Mutating a minibinder against a flavodoxin-like domain

A phenylalanine on a loop, with a tyrosine beside it and carboxylates on either side, marked one end of the site on this target, a flavodoxin-like domain-containing protein from Lactobacillaceae. From there the site ran across neighboring loops to a helical stretch rich in aspartate and glutamate.

Target sequence: MNAIVVYATITGNNEAVADIIIDQLKSHDVMVTKSEISQTEVEDLQNQDIAVVVPYTYDNGSLPDEGLDFYDDLEFIDLSGTKYGVAGSGDLFYEDDYCVAVDKFDTALSNAKANKAAQNVKINLIPDKTDEAQLKKFVNDLLA

Starting binder sequence: MREEFRGLTKKERRAARKKEFLETFPERLERMYKRIEKNPGVKNDPEARKEAEKRFLLYYLRL

A model of the two together, with the target as the first chain:
């Protein structure tokens, strides 16, 4: 079983989320590729049993700028052989569309015919122990 | 994908997006400071203010 975890981060919070997910997947003997979104092609997801996207959200609900080509290219790919989940860290300080990039990537992956296997996870800032438990459940759902 | 990007090469789309992204700098800078003023926990905490400013600069330095 193989997985790819695609992340985008500004200050490291979303890389921390990605690393927790990767560690949980590896603890279940999954082969995991960690990929930064600007270096990732949507075709990289086609060869995976599981794909996880971990995006930041910026002000006014902005997607990761370095991930916009990846996001748009999801319109043109068929991911029907791949299970997916989306998790992300945001900042309630901005009061705008908290973690909406998580919702937007979820929609784009679903439209690419990927199979949703876990509920979206939305985290405020650096993940705490409650967030780690939620991410453990998220990974267990991906593996079910 | 936006309709104005259909028919462009990937290189052309990246150039157009980079230009648009850089043009948002003044508007987003102003918006960040307005949010700091609206949040007493950040406005009155020099370290929290520095973190918001650092995140803004790091967001643009990714180019």
């Amino acid at each position: 079983m193989n997985a790819i975890v695609v992340y985008a981060t500004i200050t490291g919070n979303n890389e921390a989320v990605a690393d927790i997910i990767i560690d949980q997947l590896k603890s279940h003997d999954v082969m995991v590729t960690k990929s930064e979104i600007s270096q990732t092609e949507v075709e990289d997801l086609q060869n995976q049993d599981i794909a996880v996207v971990v995006p930041y959200t910026y002000d006014n609900g902005s997607l990761p700028d370095e991930g916009l080509d990846f996001y748009d290219d999801l319109e043109f790919i068929d991911l029907s052989g791949t299970k997916y989940g989306v998790a992300g860290s945001g900042d309630l300080f901005y009061e705008d569309d908290y973690c909406v990039a998580v919702d937007k990537f979820d929609t784009a992956l679903s439209n690419a015919k990927a199979n949703k296997a876990a509920q979206n996870v939305k985290i405020n800032l650096i993940p705490d122990k409650t967030d780690e438990a939620q991410l453990k459940k998220f990974v267990n759902d991906l593996l079910a | 994908m936006r309709e104005e990007f259909r028919g462009l090469t990937k290189k052309e789309r990246r150039a157009a997006r980079k230009k648009e992204f850089l043009e948002t700098f003044p508007e987003r800078l102003e918006r960040m400071y307005k949010r700091i003023e609206k949040n007493p926990g950040v406005k009155n905490d020099p370290e929290a203010r520095k973190e918001a400013e650092k995140r803004f600069l790091l967001y643009y330095l990714r180019l």

The 63-residue binder laid the arginines and lysine of its first helix along the target's acidic side chains, while its third helix met the loops bearing target Ile10 and Tyr58. Each round mutated the baseline, the best design up to that point, and was compared with it. All structures and outcomes here were computed by a predictive model, and none was measured.

Round 1. R14A made no appreciable difference to the prediction, and the baseline stood. Binder Arg14, in the first helix, had formed a salt bridge with target Asp69. Alanine made no lasting contact, but binder Arg13 took over the bridge, which probably covered the loss.

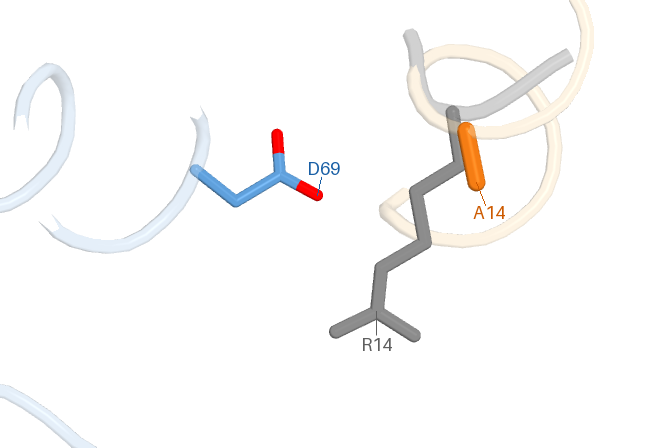
R14A beside target Asp69, with the old side chain in gray, the new one in orange and the target in blue. These views use one predicted model apiece and draw its polar contacts as dashes; the text goes by what most predictions agree on, which may be fewer bonds.

Round 2. A52K made the modelled interaction much stronger and entered the baseline. Binder Ala52, in the third helix, had no stable partner, whereas lysine paired with target Asp91 and rested against Phe93. Its charged tip and hydrocarbon stem seemed well suited to an acid beside an aromatic ring. Binder Arg55 gave up its own bridge to Asp91, and binder Lys38 gained one with target Glu95.

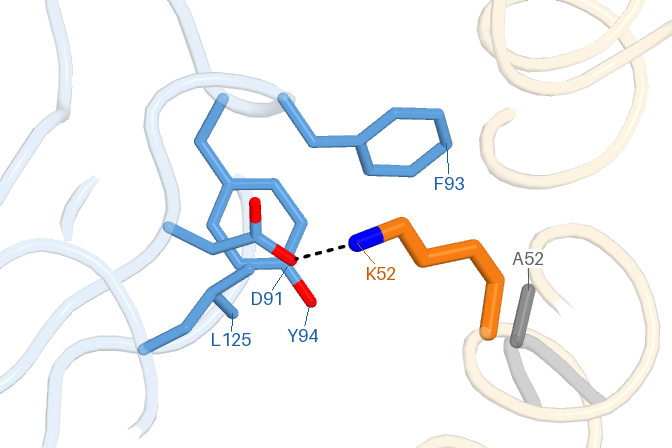
A52K with target Asp91, Phe93 and Tyr94.

Round 3. R6G+R35K came out far behind in the prediction. Binder Arg6, in the opening loop, had paired with target Glu75, while Arg35, in the first helix, had bridged to target Asp59 and lain against Phe93 and Tyr94. The variant could not be placed reliably on the target, and neither mutation could be blamed alone.

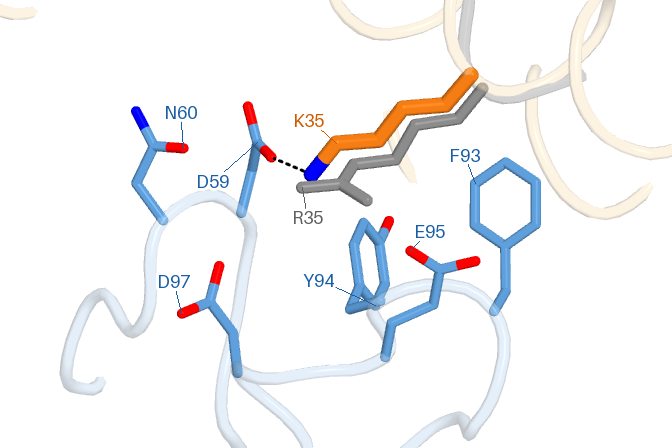
R35K near target Asp59, Phe93 and Tyr94.

Round 4. R17L was computed to be highly unfavorable. Leucine preserved this first-helix position's contact with target Leu68 but lost arginine's salt bridges to Asp69 and Asp72. Nonpolar packing apparently could not replace charge pairing, even with binder Arg13 stepping in at Asp69.

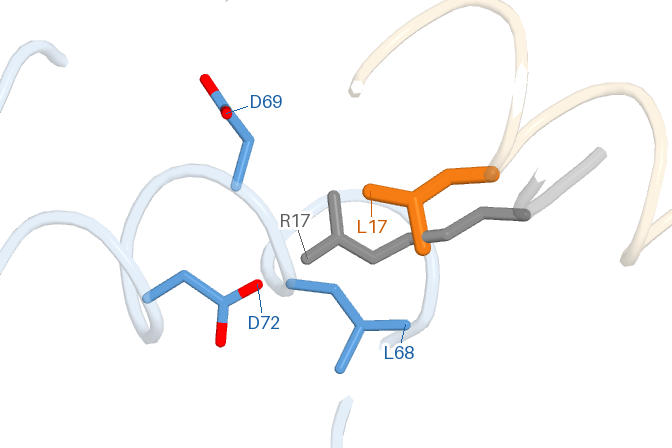
R17L with target Leu68, Asp69 and Asp72.

Round 5. With M1E, the modelled interaction became much weaker. Binder Met1 had nestled against target Asp72 and Phe76, with a backbone hydrogen bond to Glu75. No trustworthy arrangement emerged for the variant, though repulsion between glutamate and this acidic helix was a plausible cause.

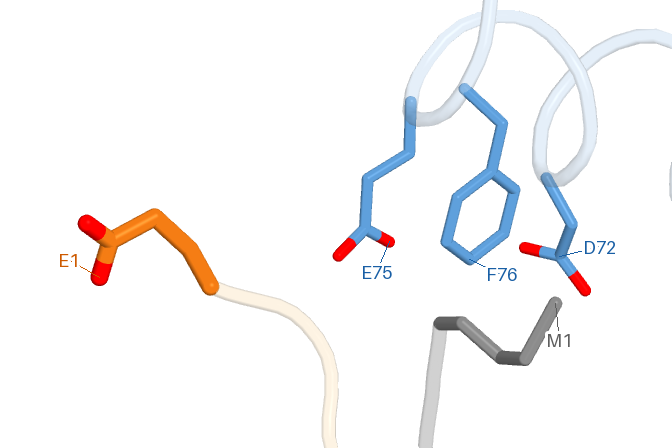
M1E laid onto the earlier design's pose, beside target Asp72, Glu75 and Phe76.

Round 6. R17V fell far behind the baseline in the prediction. Like leucine, valine touched target Leu68 without pairing with Asp69 or Asp72, again suggesting a need for positive charge. The binder also shifted, and its Phe21 left target Asp65.

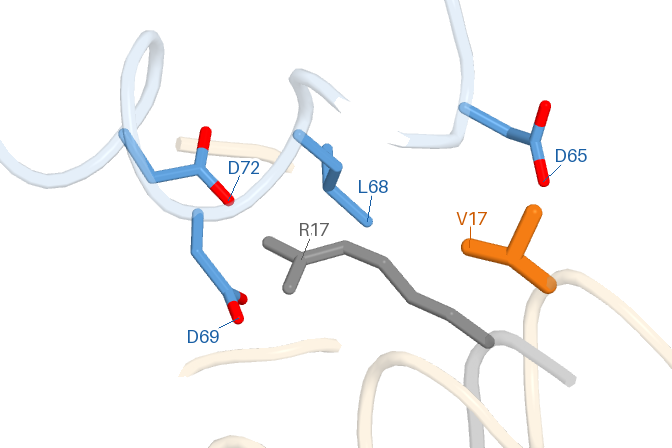
R17V among target Asp65, Leu68, Asp69 and Asp72.

Round 7. M1R+R55K weakened the modelled interaction greatly. Arginine at the binder's first position held none of methionine's contacts, despite the acids nearby. In the third helix, Lys55 kept target Ile10, lost Thr11 and gained a bridge to Asp91. Losing methionine's packing would fit round 5, but the effects were not separated.

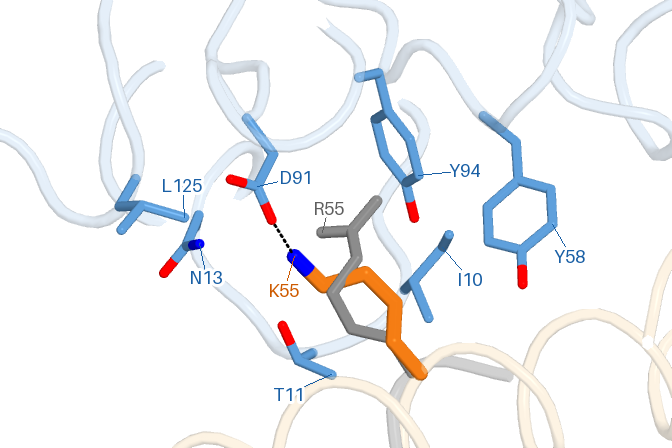
R55K with target Ile10, Thr11 and Asp91.

Round 8. F56T proved strongly unfavorable in the computation. Both side chains at this third-helix position only grazed target Tyr58, so direct contacts did not explain the result. Distant contacts disappeared, including the bridge from binder Lys10 to target Glu41, so the ring may have helped to position the binder's helices.

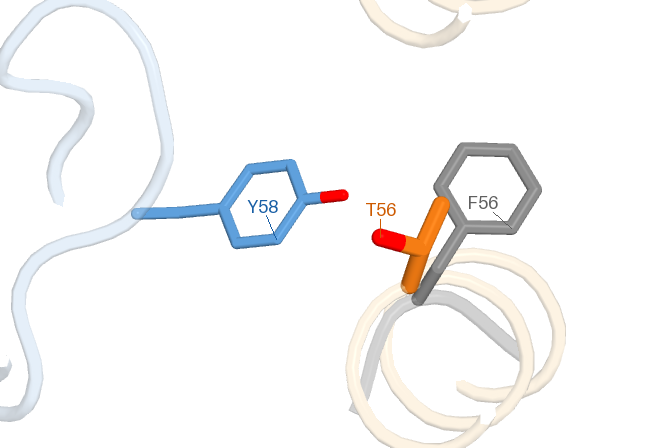
F56T beside target Tyr58.

Round 9. Y59L came out level in the prediction and was not kept. Leucine lay against target Ile10, Tyr56 and Tyr58, just as binder Tyr59 had from the third helix. This patch seemed to need nonpolar surface more than an aromatic ring or a hydroxyl.

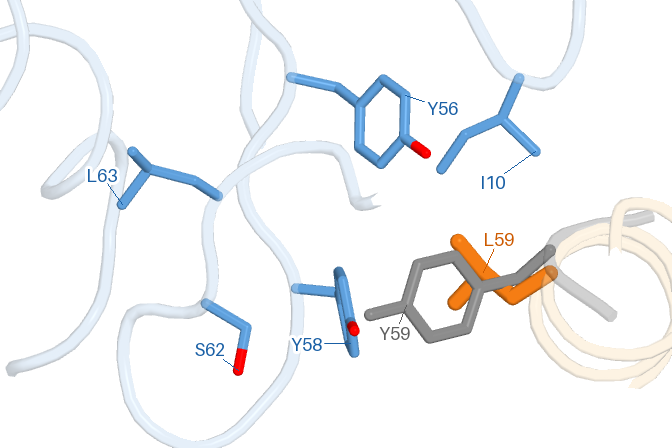
Y59L with target Ile10, Tyr56 and Tyr58.

Round 10. Y59R gave a weaker modelled interaction. Arginine stayed against target Tyr58 and reached Asp65 for a salt bridge, but left Ile10 and Tyr56. Binder Lys10 and Arg13 also lost bridges, and the new charge pair apparently did not repay these losses.

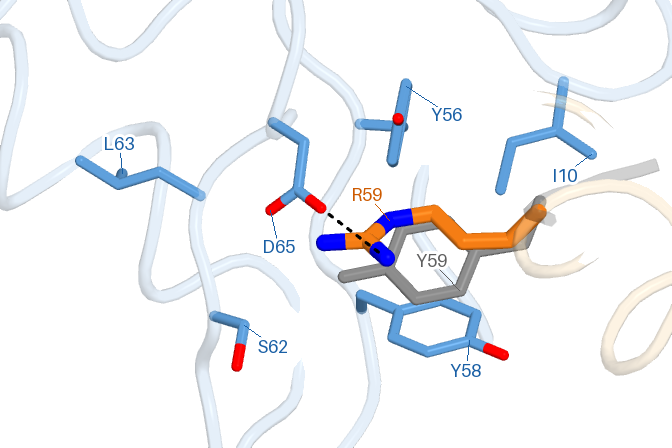
Y59R with target Ile10, Tyr56, Tyr58 and Asp65.

Round 11. F21V+K52A was computed to be unfavorable. In the first helix, valine lost the contact of binder Phe21 with target Asp65, while alanine surrendered target Asp91 and Phe93. Binder Arg55 reclaimed Asp91. The decline agreed with round 2, although valine's share remained unknown.

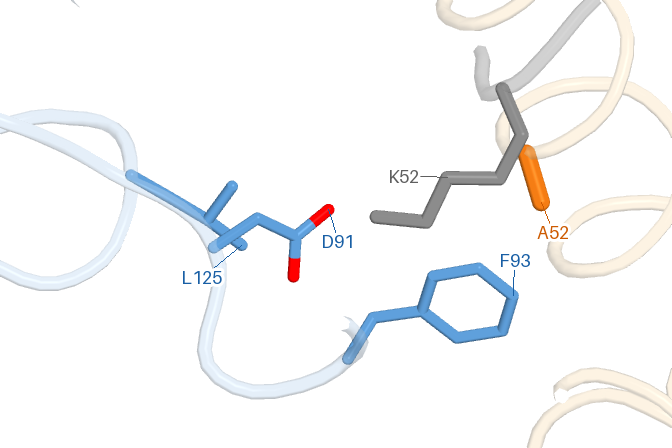
K52A near target Asp91, Phe93 and Leu125.

Round 12. After K52R, the modelled interaction was essentially unchanged, and lysine stayed. Arginine likewise paired with target Asp91 and leaned on Phe93, suggesting that either long, positive side chain could serve here.

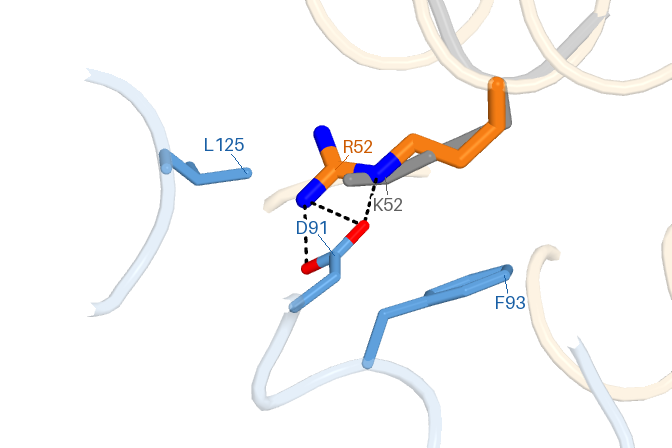
K52R near target Asp91, Phe93 and Leu125.

Round 13. R14I+R17K came out behind in the prediction. Binder Ile14 only brushed target Asp69, losing the salt bridge, while Lys17 retained arginine's contacts with target Leu68, Asp69 and Asp72. Binder Lys10 lost its bridge to target Asp73. Since removing Arg14 had been tolerated in round 1, the contacts pointed to no clear cause.

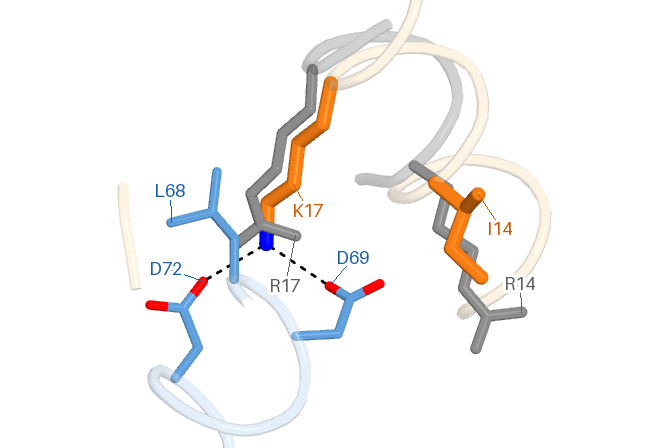
R14I+R17K with target Leu68, Asp69 and Asp72.

Round 14. F21M+K54R strengthened the modelled interaction, and both mutations were carried forward. Binder Met21 kept the contact with target Asp65. In the third helix, Arg54 reached target Thr11, where lysine had made no lasting contact. That reach may have helped, but neither mutation was tested alone.

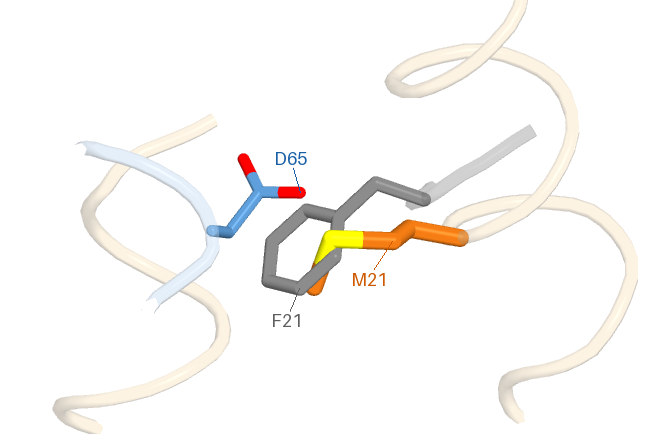
F21M beside target Asp65.

Round 15. Y59P came out far ahead in the prediction and joined the baseline. Binder Tyr59 had by now been resting against target Tyr56 and Tyr58, whereas proline met Ile10 and Tyr58. Binder Arg28 gained packing against target Tyr58 and Asp59, plus a hydrogen bond to the latter's backbone. Proline often disrupts helices, but near the chain's end its compact ring may have allowed a closer fit. Leucine's neutral result suggested that nonpolar character alone was not the reason.

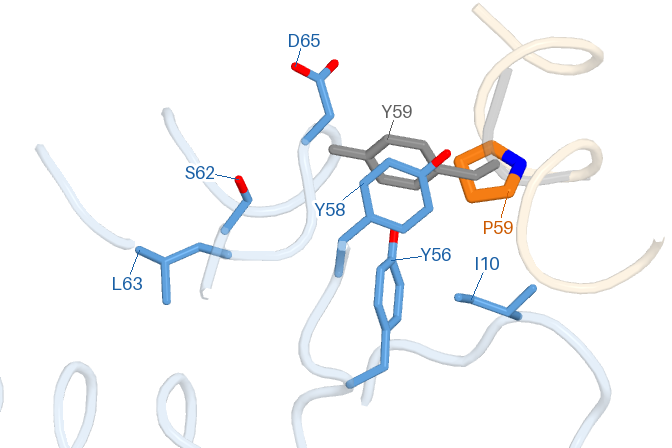
Y59P with target Ile10, Tyr56 and Tyr58.

Round 16. L58V was computed to be neutral, so leucine remained. Either side chain at this third-helix position touched target Ile10, and with valine present, binder Arg55 and Arg62 added contacts to that residue. A smaller aliphatic group appeared sufficient.

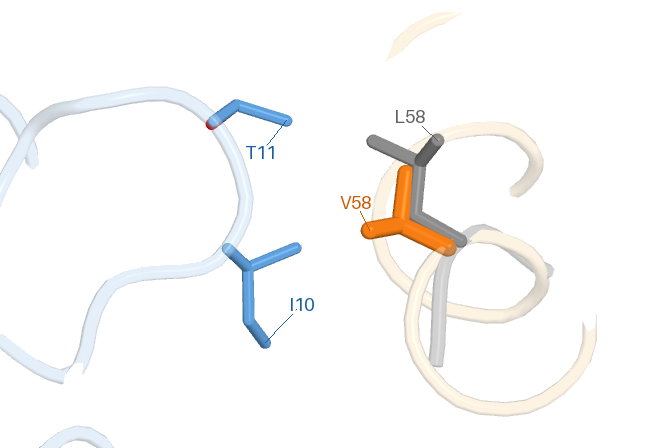
L58V beside target Ile10 and Thr11.

Round 17. M1D+F56W left the modelled interaction far weaker. Binder Asp1 lost methionine's packing and brought a negative charge close to target Asp72. Binder Trp56 kept a backbone hydrogen bond to target Tyr58 and added contacts with Tyr58 and Asp59, while binder Arg28 and Arg35 lost contacts with Asp59. Repulsion would echo round 5, though tryptophan's own effect was not isolated.

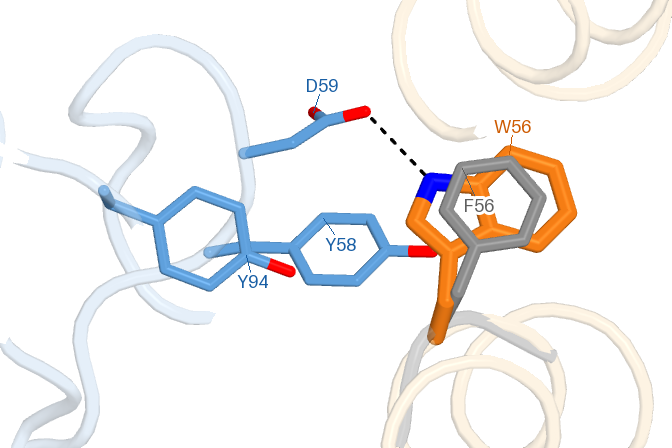
F56W with target Tyr58, Asp59 and Tyr94.

The best design overall came from round 15. It carried F21M+A52K+K54R+Y59P and finished far ahead of the start in the prediction, with a confidently modelled interface.

Final binder sequence: MREEFRGLTKKERRAARKKEMLETFPERLERMYKRIEKNPGVKNDPEARKEKERRFLLPYLRL

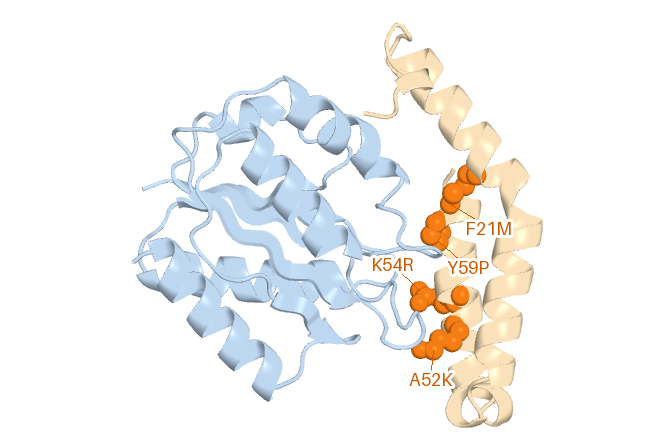
The final complex, with the target in pale blue, the binder in pale orange and the side chains changed from the start as orange spheres.

For this target, the predictions favored long, positive side chains placed directly against its acids. Binder position 52 did well with lysine or arginine at target Asp91 and Phe93, and position 17 with arginine at target Asp69 and Asp72. Binder Arg28, Arg31 and Arg35 surrounded target Asp59, though none was tested alone, while binder Arg14 appeared dispensable.

Elsewhere, the predictions favored nonpolar fit in the binder: methionine at position 1 against target Phe76, phenylalanine over threonine at 56, leucine or valine at 58, and especially proline at 59 against target Ile10 and Tyr58. They argued against an acid at the binder's first position, aliphatic replacements for Arg17 and arginine at 59. Even on so acidic a surface, added positive charge appeared to help only where it did not displace useful packing.